Mutating an antibody Fv against a Campylobacterales acyl carrier protein

The target is an acyl carrier protein from Campylobacterales, possibly a single domain of it: MDKQEFNELLKRVNLTKKEFAELVGVLPTSVNNWGSSQNIPYWVETWLLNYEKSNRYEKIKELTKDI

The starting Fv, with heavy (H:) and light (L:) chains each numbered sequentially: VH: QVQLVQSGGGVVQPRRSLRLSCAASGFTFSDYEMHWVRQAPGKGLEWVAVILYDGSSKYYADSVKGRFTVSRDNSKNTLYLQMNSLRAEDTSVYYCARNLQSLFSPNLYLGAFGTWGQGTLVTVSS VL: QPVLTQPPSASGSPGQRVTISCSGSSSNIGVLGVNWYQQLPGTAPKLLIYSNDKRPSGVPDRFSGSKSGTSASLAISGLQSEDEAVYYCAALDDSRDSGLVFGGGTKLTVL

The predicted pose of the binder on its target:
């Protein structure tokens, strides 16, 4: 995953880099370096994909909780 | 029972190729990222590769980039490692491993390998 | 040369408590936590601890983990002869291409 793909995925899940760093618990400076001075770690893509699908599941669960 | 059963190891000469297989059973294979980890004789563990759920995203350790290809066939519940341009330093026991938790866990913890294959020895020697 | 540093060996007598250390950095253990594996001779690694201090099902509570800053510790209480193994720490890393790193391993001898 390159820097452009990372930025697009963050936008798709409605997270800023700062919000992502806080949720995962990584340093903001590490996130700023990804896709420029560092390659992006493998787990970043997996985490964001899981976050996106977990949010969709929780929204469906909330909308259907009384059925 | 959750199982990973490996095959495909052996002795090969340098610059040759070998393909490892890891057959999964007892869980929904397509819900899990799959990893390869290796261990040189008498040495520690080294992470090699990961392939995500649908097989579209793959990541490699620098030591194997451009030579190894990880793949999966979700219809056959099988993980593969294609090893090309083999070197003596690739001599290792190769393990397939599954993350402890499935993809859609609300509090997913990544990089904890709860299930391992039995290991397959690859020896690269002339 | 491993990213995570462990002592190469440790020892204890049956019934004692042993600890195994793992030193990392703010790029891994400090923010992403630590996992521990046991490897018995001739076998695949087995997950003992994940997310610093959590035990998977089937792991006895005499195995415990902790983290302080950028370092982690595995503790084994009530030491048994079957605990003789190599123990590895592992962590996600936010600064490396691989994103996952192992310690060099600690060989535990039960005296």

Every structure and outcome here is a computed prediction, and no binding has been measured.

1. What does L:S98N, in CDR-L3, do to the starting design? Result: Predicted binding is about the same. The serine only grazes target Y42, and the longer asparagine finds no lasting partner on the target. That light touch appears to contribute little, and the starting design remains the baseline.

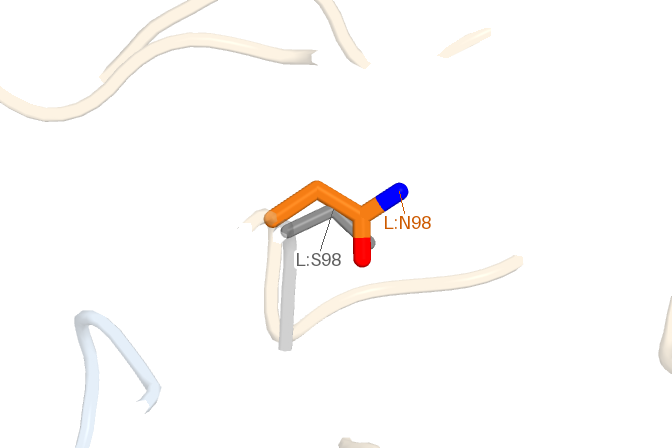
L:S98N is shown with the old side chain in gray and the new one in orange, while target residues, blue in the close-ups, lie too far away to be drawn here. Here and below, any dashes link polar atoms that lie close in one sampled model; the discussion ignores those that don't recur across predictions.

2. How does the mutant H:L52E/L:S26Y/L:G99F, spanning CDR-H2, CDR-L1 and CDR-L3, compare with the baseline? Result: It is a poorer predicted binder and is set aside. In the baseline, H:L52 rests against target E45, L:S26 brushes target L27, and L:G99 lies at the edge of contact with target P41, Y42 and W43. The mutant cannot be placed reliably on the target, so its contacts are unknown. A glutamate beside E45 could be repelled, and a phenylalanine might not fit where glycine sits, but the effects of the three mutations cannot be separated.

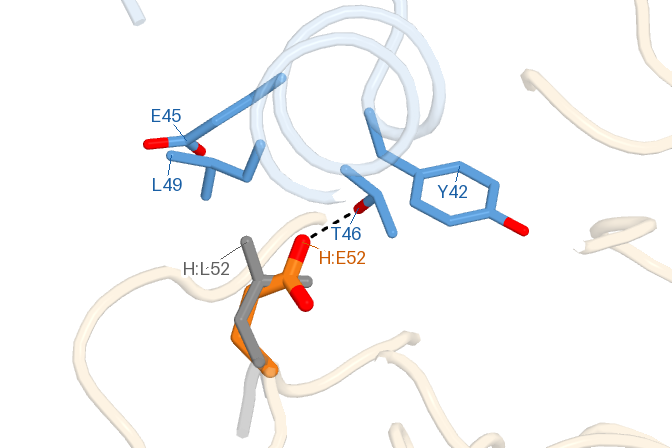
H:L52E is shown with target Y42, E45, T46 and L49.

3. What follows from adding a methyl group in CDR-L3 with L:G99A? Result: The modelled interaction is essentially unchanged, and the baseline stays. Glycine only skims target P41, Y42 and W43, whereas alanine packs against P41 and Y42. There is evidently room for a small side chain, although this extra nonpolar contact brings no clear benefit.

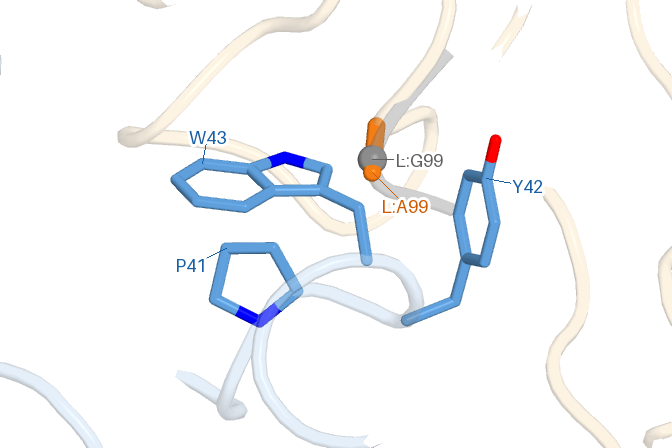
L:G99A is shown with target P41, Y42 and W43.

4. What happens when each heavy-chain CDR receives a mutation, in H:E33R/H:L52V/H:L108E? Result: The modelled interaction gets much weaker, and none of the mutations is kept. In the baseline, H:E33 hydrogen-bonds to target T46, H:L52 lies against target E45, and H:L108 against target N50. No trustworthy pose emerges for the mutant. Reversing a charge, shortening one leucine and replacing another with an acid could each disturb the fit along this target helix, and the loss cannot be assigned to any one of them.

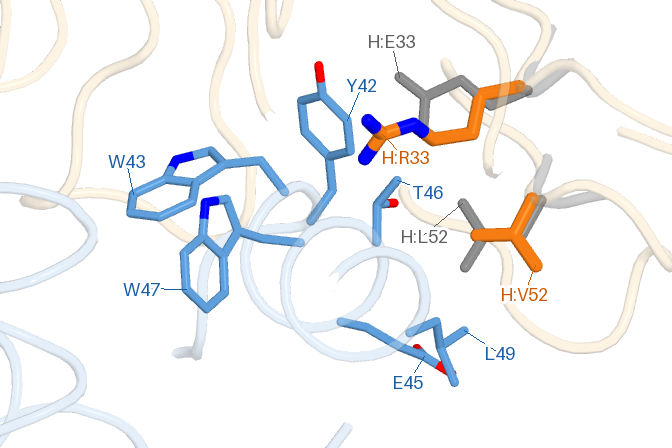
H:E33R and H:L52V are overlaid on the baseline pose, with target Y42, W43, E45, T46, W47 and L49.

5. What is the effect of H:Y59F, which removes a hydroxyl group in CDR-H2? Result: The mutant is a poorer predicted binder, so tyrosine stays. H:Y59 packs against target Y42 and forms a hydrogen bond to target E45. Phenylalanine preserves the ring contact but has no hydroxyl to offer the carboxylate. Because the two side chains differ only in that group, the missing hydrogen bond is the likely cause.

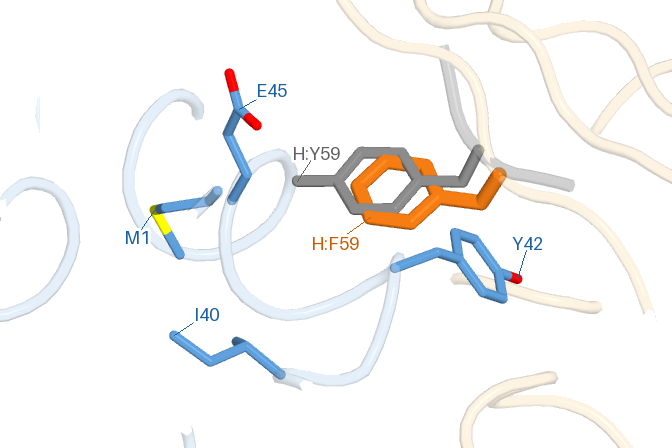
H:Y59F is shown with target M1, I40, Y42 and E45.

6. How does the design respond to H:P106V in CDR-H3? Result: Predicted binding holds about level, and the baseline keeps its proline. Proline makes only glancing contact with target S54, and valine does the same with target S54 and E58. The position seems peripheral, and the loop appears to tolerate losing the backbone constraint of the proline ring.

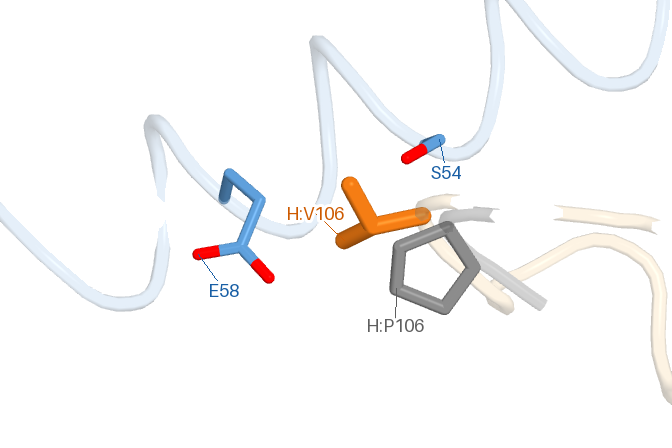
H:P106V is shown with target S54 and E58.

7. What comes of exchanging an aliphatic side chain for an aromatic one with L:L32Y in CDR-L1? Result: This is a far poorer predicted binder, and leucine is retained. L:L32 nestles against target V26 and W43, a hydrophobic patch well suited to a branched nonpolar residue. With tyrosine, the complex has no dependable predicted arrangement. The longer, rigid ring and its polar tip may not fit the patch, although there are no new contacts to confirm this.

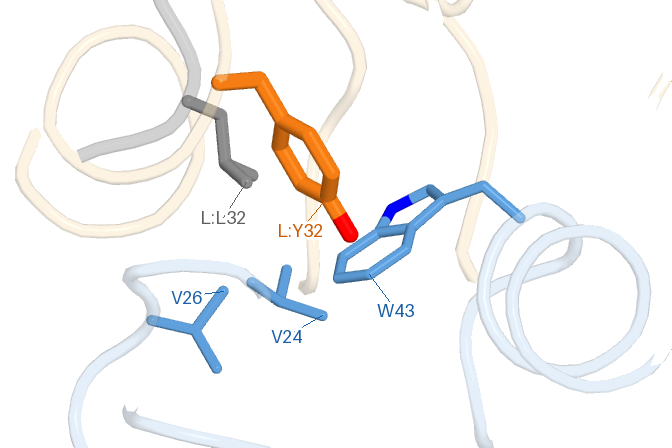
L:L32Y is overlaid on the baseline pose, with target V24, V26 and W43.

8. Where does L:S98A, in CDR-L3, leave the design? Result: It is about as good a predicted binder as the baseline, which stays in place. Alanine brushes target Y42 just as serine does. Taken with the asparagine of mutant 1, this suggests that the serine hydroxyl does little for the interface.

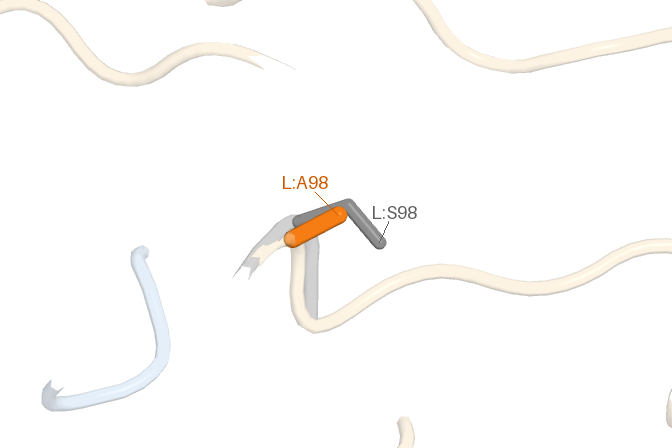
L:S98A is shown, with no target residue near enough to draw.

9. What happens when L:D94L replaces an acid in CDR-L3 with a hydrophobic residue? Result: The modelled interaction gets stronger, and this mutant becomes the baseline. Aspartate packs against target V26, hydrogen-bonds to target S30, and makes backbone hydrogen bonds with target W34 and Q38. Leucine gives up the bonds to S30 and W34, keeps the one to Q38, and packs against target V26, W34 and W43. Elsewhere, H:Y53 comes into contact with target L49. Burying a carboxylate among nonpolar groups is costly, so the gain could reflect removal of the charge, the added packing, or both.

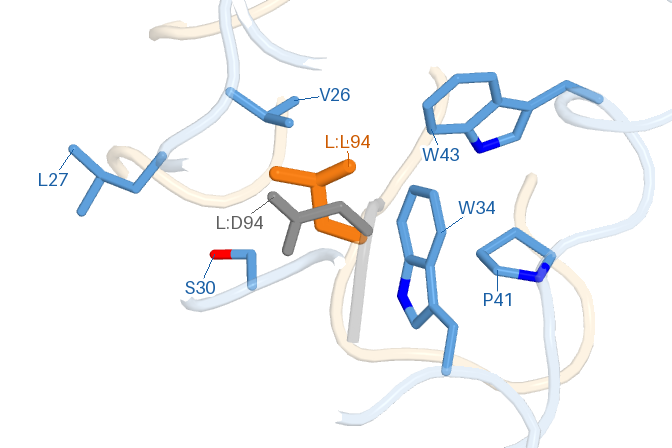
L:D94L is shown with target V26, L27, S30, W34, P41 and W43.

10. How does a small polar residue fare at the same position, in L:L94S? Result: The mutant is a better predicted binder than the leucine version and replaces it as the baseline. Serine loses the packing against target W34 and W43, but it still touches target V26, keeps the backbone hydrogen bond with target Q38, and restores the one with W34. Hydrophobic bulk therefore seems unnecessary. One reading that fits aspartate, leucine and serine is that the site prefers an uncharged residue, and that a small one lets the backbone settle against the target loop.

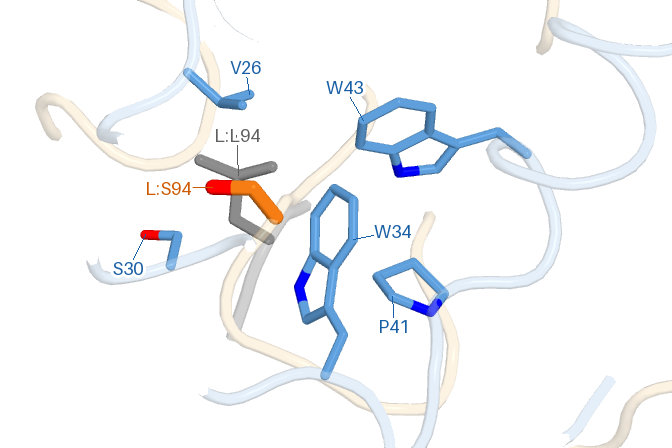
L:L94S is shown with target V26, S30, W34, P41 and W43.

11. What does H:E33I, an exchange of acidic for hydrophobic in CDR-H1, do? Result: A much weaker modelled interaction follows, so glutamate is kept. Although H:E33 hydrogen-bonds to target T46 in the starting design, in this baseline it only grazes target Y42 and T46. Isoleucine retains just the slight touch on Y42. Nearby, H:Y53 loses its packing with target L49, and H:L103 with target L49 and N50. The direct contacts hardly explain so large a drop, but the surrounding losses suggest that glutamate helps seat the heavy-chain loops on the helix.

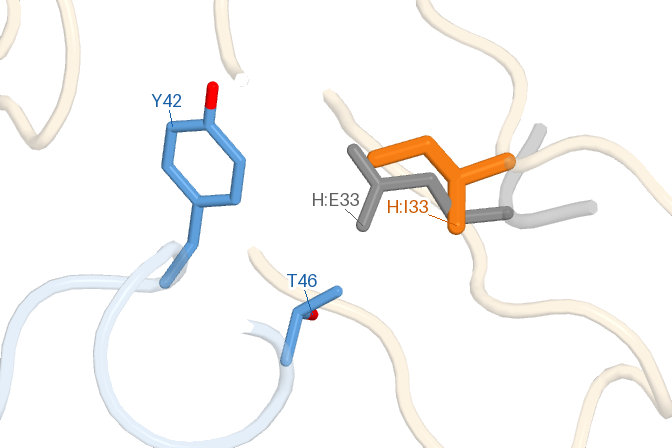
H:E33I is shown with target Y42 and T46.

12. How does L:S26I, in CDR-L1, compare with the baseline? Result: It is a poorer predicted binder, and the baseline is unchanged. Neither serine nor isoleucine holds a consistent contact with the target here. The difference elsewhere is that L:L32 regains its packing against target V26, so the contacts do not account for the decline.

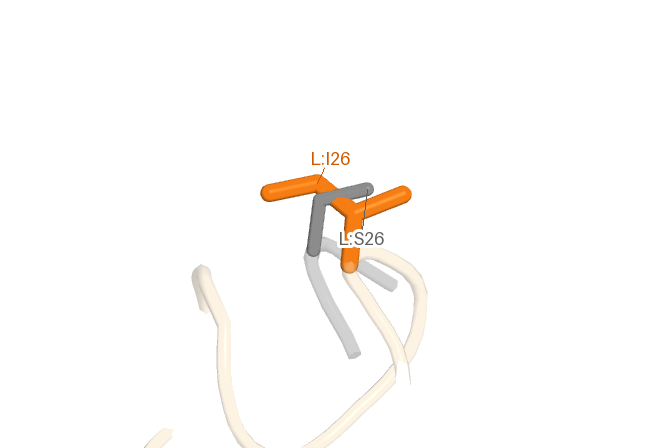
L:S26I is shown, with no target residue within drawing range.

13. What is the outcome of H:S105F in CDR-H3? Result: The modelled interaction gets weaker, and serine stays. H:S105 makes a backbone hydrogen bond with target N50, whereas with phenylalanine the backbone bond goes to target S54, about one helical turn away. The bulky ring probably shifts the loop along the helix, and it gains no packing in return. A side chain can thus matter even where the contact involves the backbone.

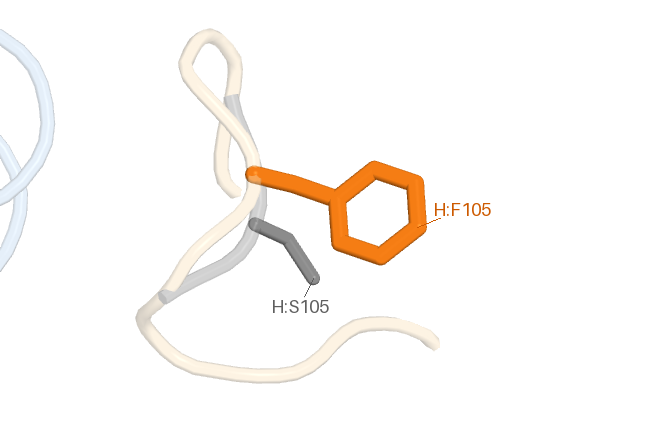
H:S105F is shown, with no target residue close enough to appear.

14. What do L:S26I/L:G33D/L:G99S, two mutations in CDR-L1 and one in CDR-L3, do together? Result: They give a better predicted binder, and all three pass into the baseline. L:I26 now packs against target L27, where serine had no stable contact. L:D33, like the glycine before it, has no regular partner on the target. L:S99 turns the glancing contacts of glycine into packing against target P41 and Y42, and adds a hydrogen bond to the Y42 backbone. Framework residue H:W47 also gains contact with target Y42, as does L:L32 with target V26. The new hydrogen bond is an attractive explanation, since alanine in mutant 3 packs similarly without benefit. However, neither L:G99S nor L:G33D is tested alone, and L:S26I alone is unfavorable, so the gain can be credited only to the combination.

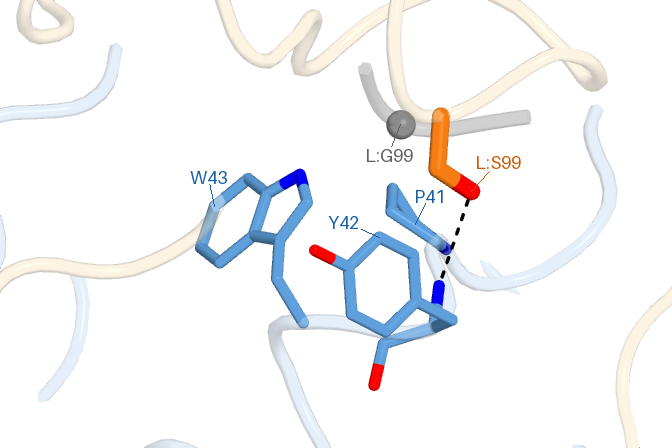
L:G99S is shown with target P41, Y42 and W43.

15. What do L:L92V/L:S94T/L:S99M, all in CDR-L3, do together? Result: They give a far poorer predicted binder, and the baseline stands. Before the change, L:L92 lies against target Y42 and W43, L:S94 makes backbone hydrogen bonds with target W34 and Q38, and L:S99 packs against target P41 and Y42 while bonding to the Y42 backbone. The mutant's placement is too uncertain for contacts to be read. Valine has a shorter reach than leucine, threonine adds a branch beside the backbone, and methionine trades a hydroxyl for a long chain. Any of these could upset a closely fitted loop.

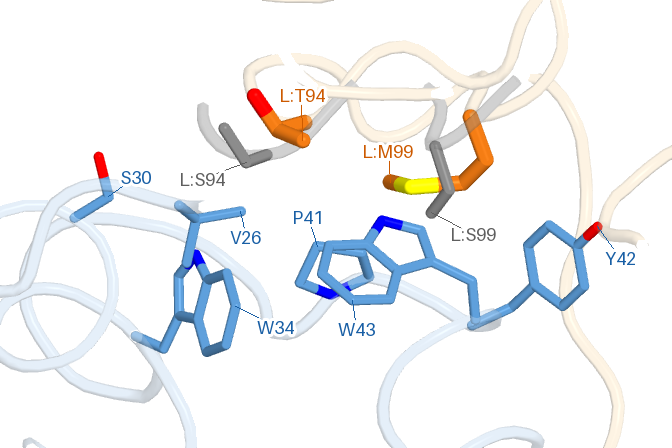
L:S94T and L:S99M are shown with target V26, S30, W34, P41, Y42 and W43.

The best design overall is mutant 14: VH: QVQLVQSGGGVVQPRRSLRLSCAASGFTFSDYEMHWVRQAPGKGLEWVAVILYDGSSKYYADSVKGRFTVSRDNSKNTLYLQMNSLRAEDTSVYYCARNLQSLFSPNLYLGAFGTWGQGTLVTVSS VL: QPVLTQPPSASGSPGQRVTISCSGSISNIGVLDVNWYQQLPGTAPKLLIYSNDKRPSGVPDRFSGSKSGTSASLAISGLQSEDEAVYYCAALDSSRDSSLVFGGGTKLTVL

It differs from the start by L:S26I/L:G33D/L:D94S/L:G99S, with the heavy chain unchanged. It is a far better predicted binder than the starting design, although its interface is modelled with only moderate confidence.

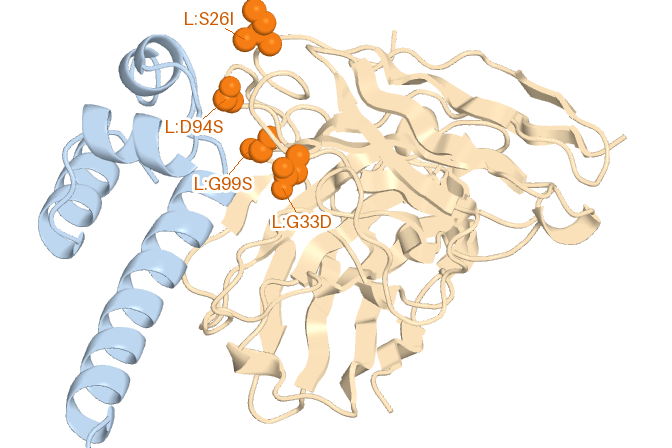
The whole final complex is shown with the target in pale blue, the binder in pale orange, and the side chains that differ from the start as orange spheres.

Against this target, the predictions favor a binder that surrounds target Y42 and W43 with closely fitted, mostly nonpolar side chains. H:H35, H:W47, H:V50, H:Y59 and L:L92 gather around Y42, while the leucines L:L32, L:L92 and H:L110 cover W43. L:V31 and L:L32 extend this surface to target V26. Along the target helix, the favored design has a tyrosine at H:59 to hydrogen-bond with E45, a glutamate at H:33 near T46, and a small serine at H:105 for the backbone bond with N50. H:Y53, H:L103 and H:F104 add packing around target L49 to K53.

In CDR-L3, the predictions favor small, uncharged residues at L:94 and L:99. Serine at L:94 allows backbone bonds with target W34 and Q38, and serine at L:99 reaches the backbone of target Y42, though its support comes only from a combined mutant. L:98 and H:106 tolerate the substitutions tried. The predictions argue against tyrosine at L:32, phenylalanine at H:105, isoleucine at H:33 and loss of the H:Y59 hydroxyl. With less certainty, because these changes are tested only in combinations, they also discourage an acid facing target E45 and a large side chain at L:99.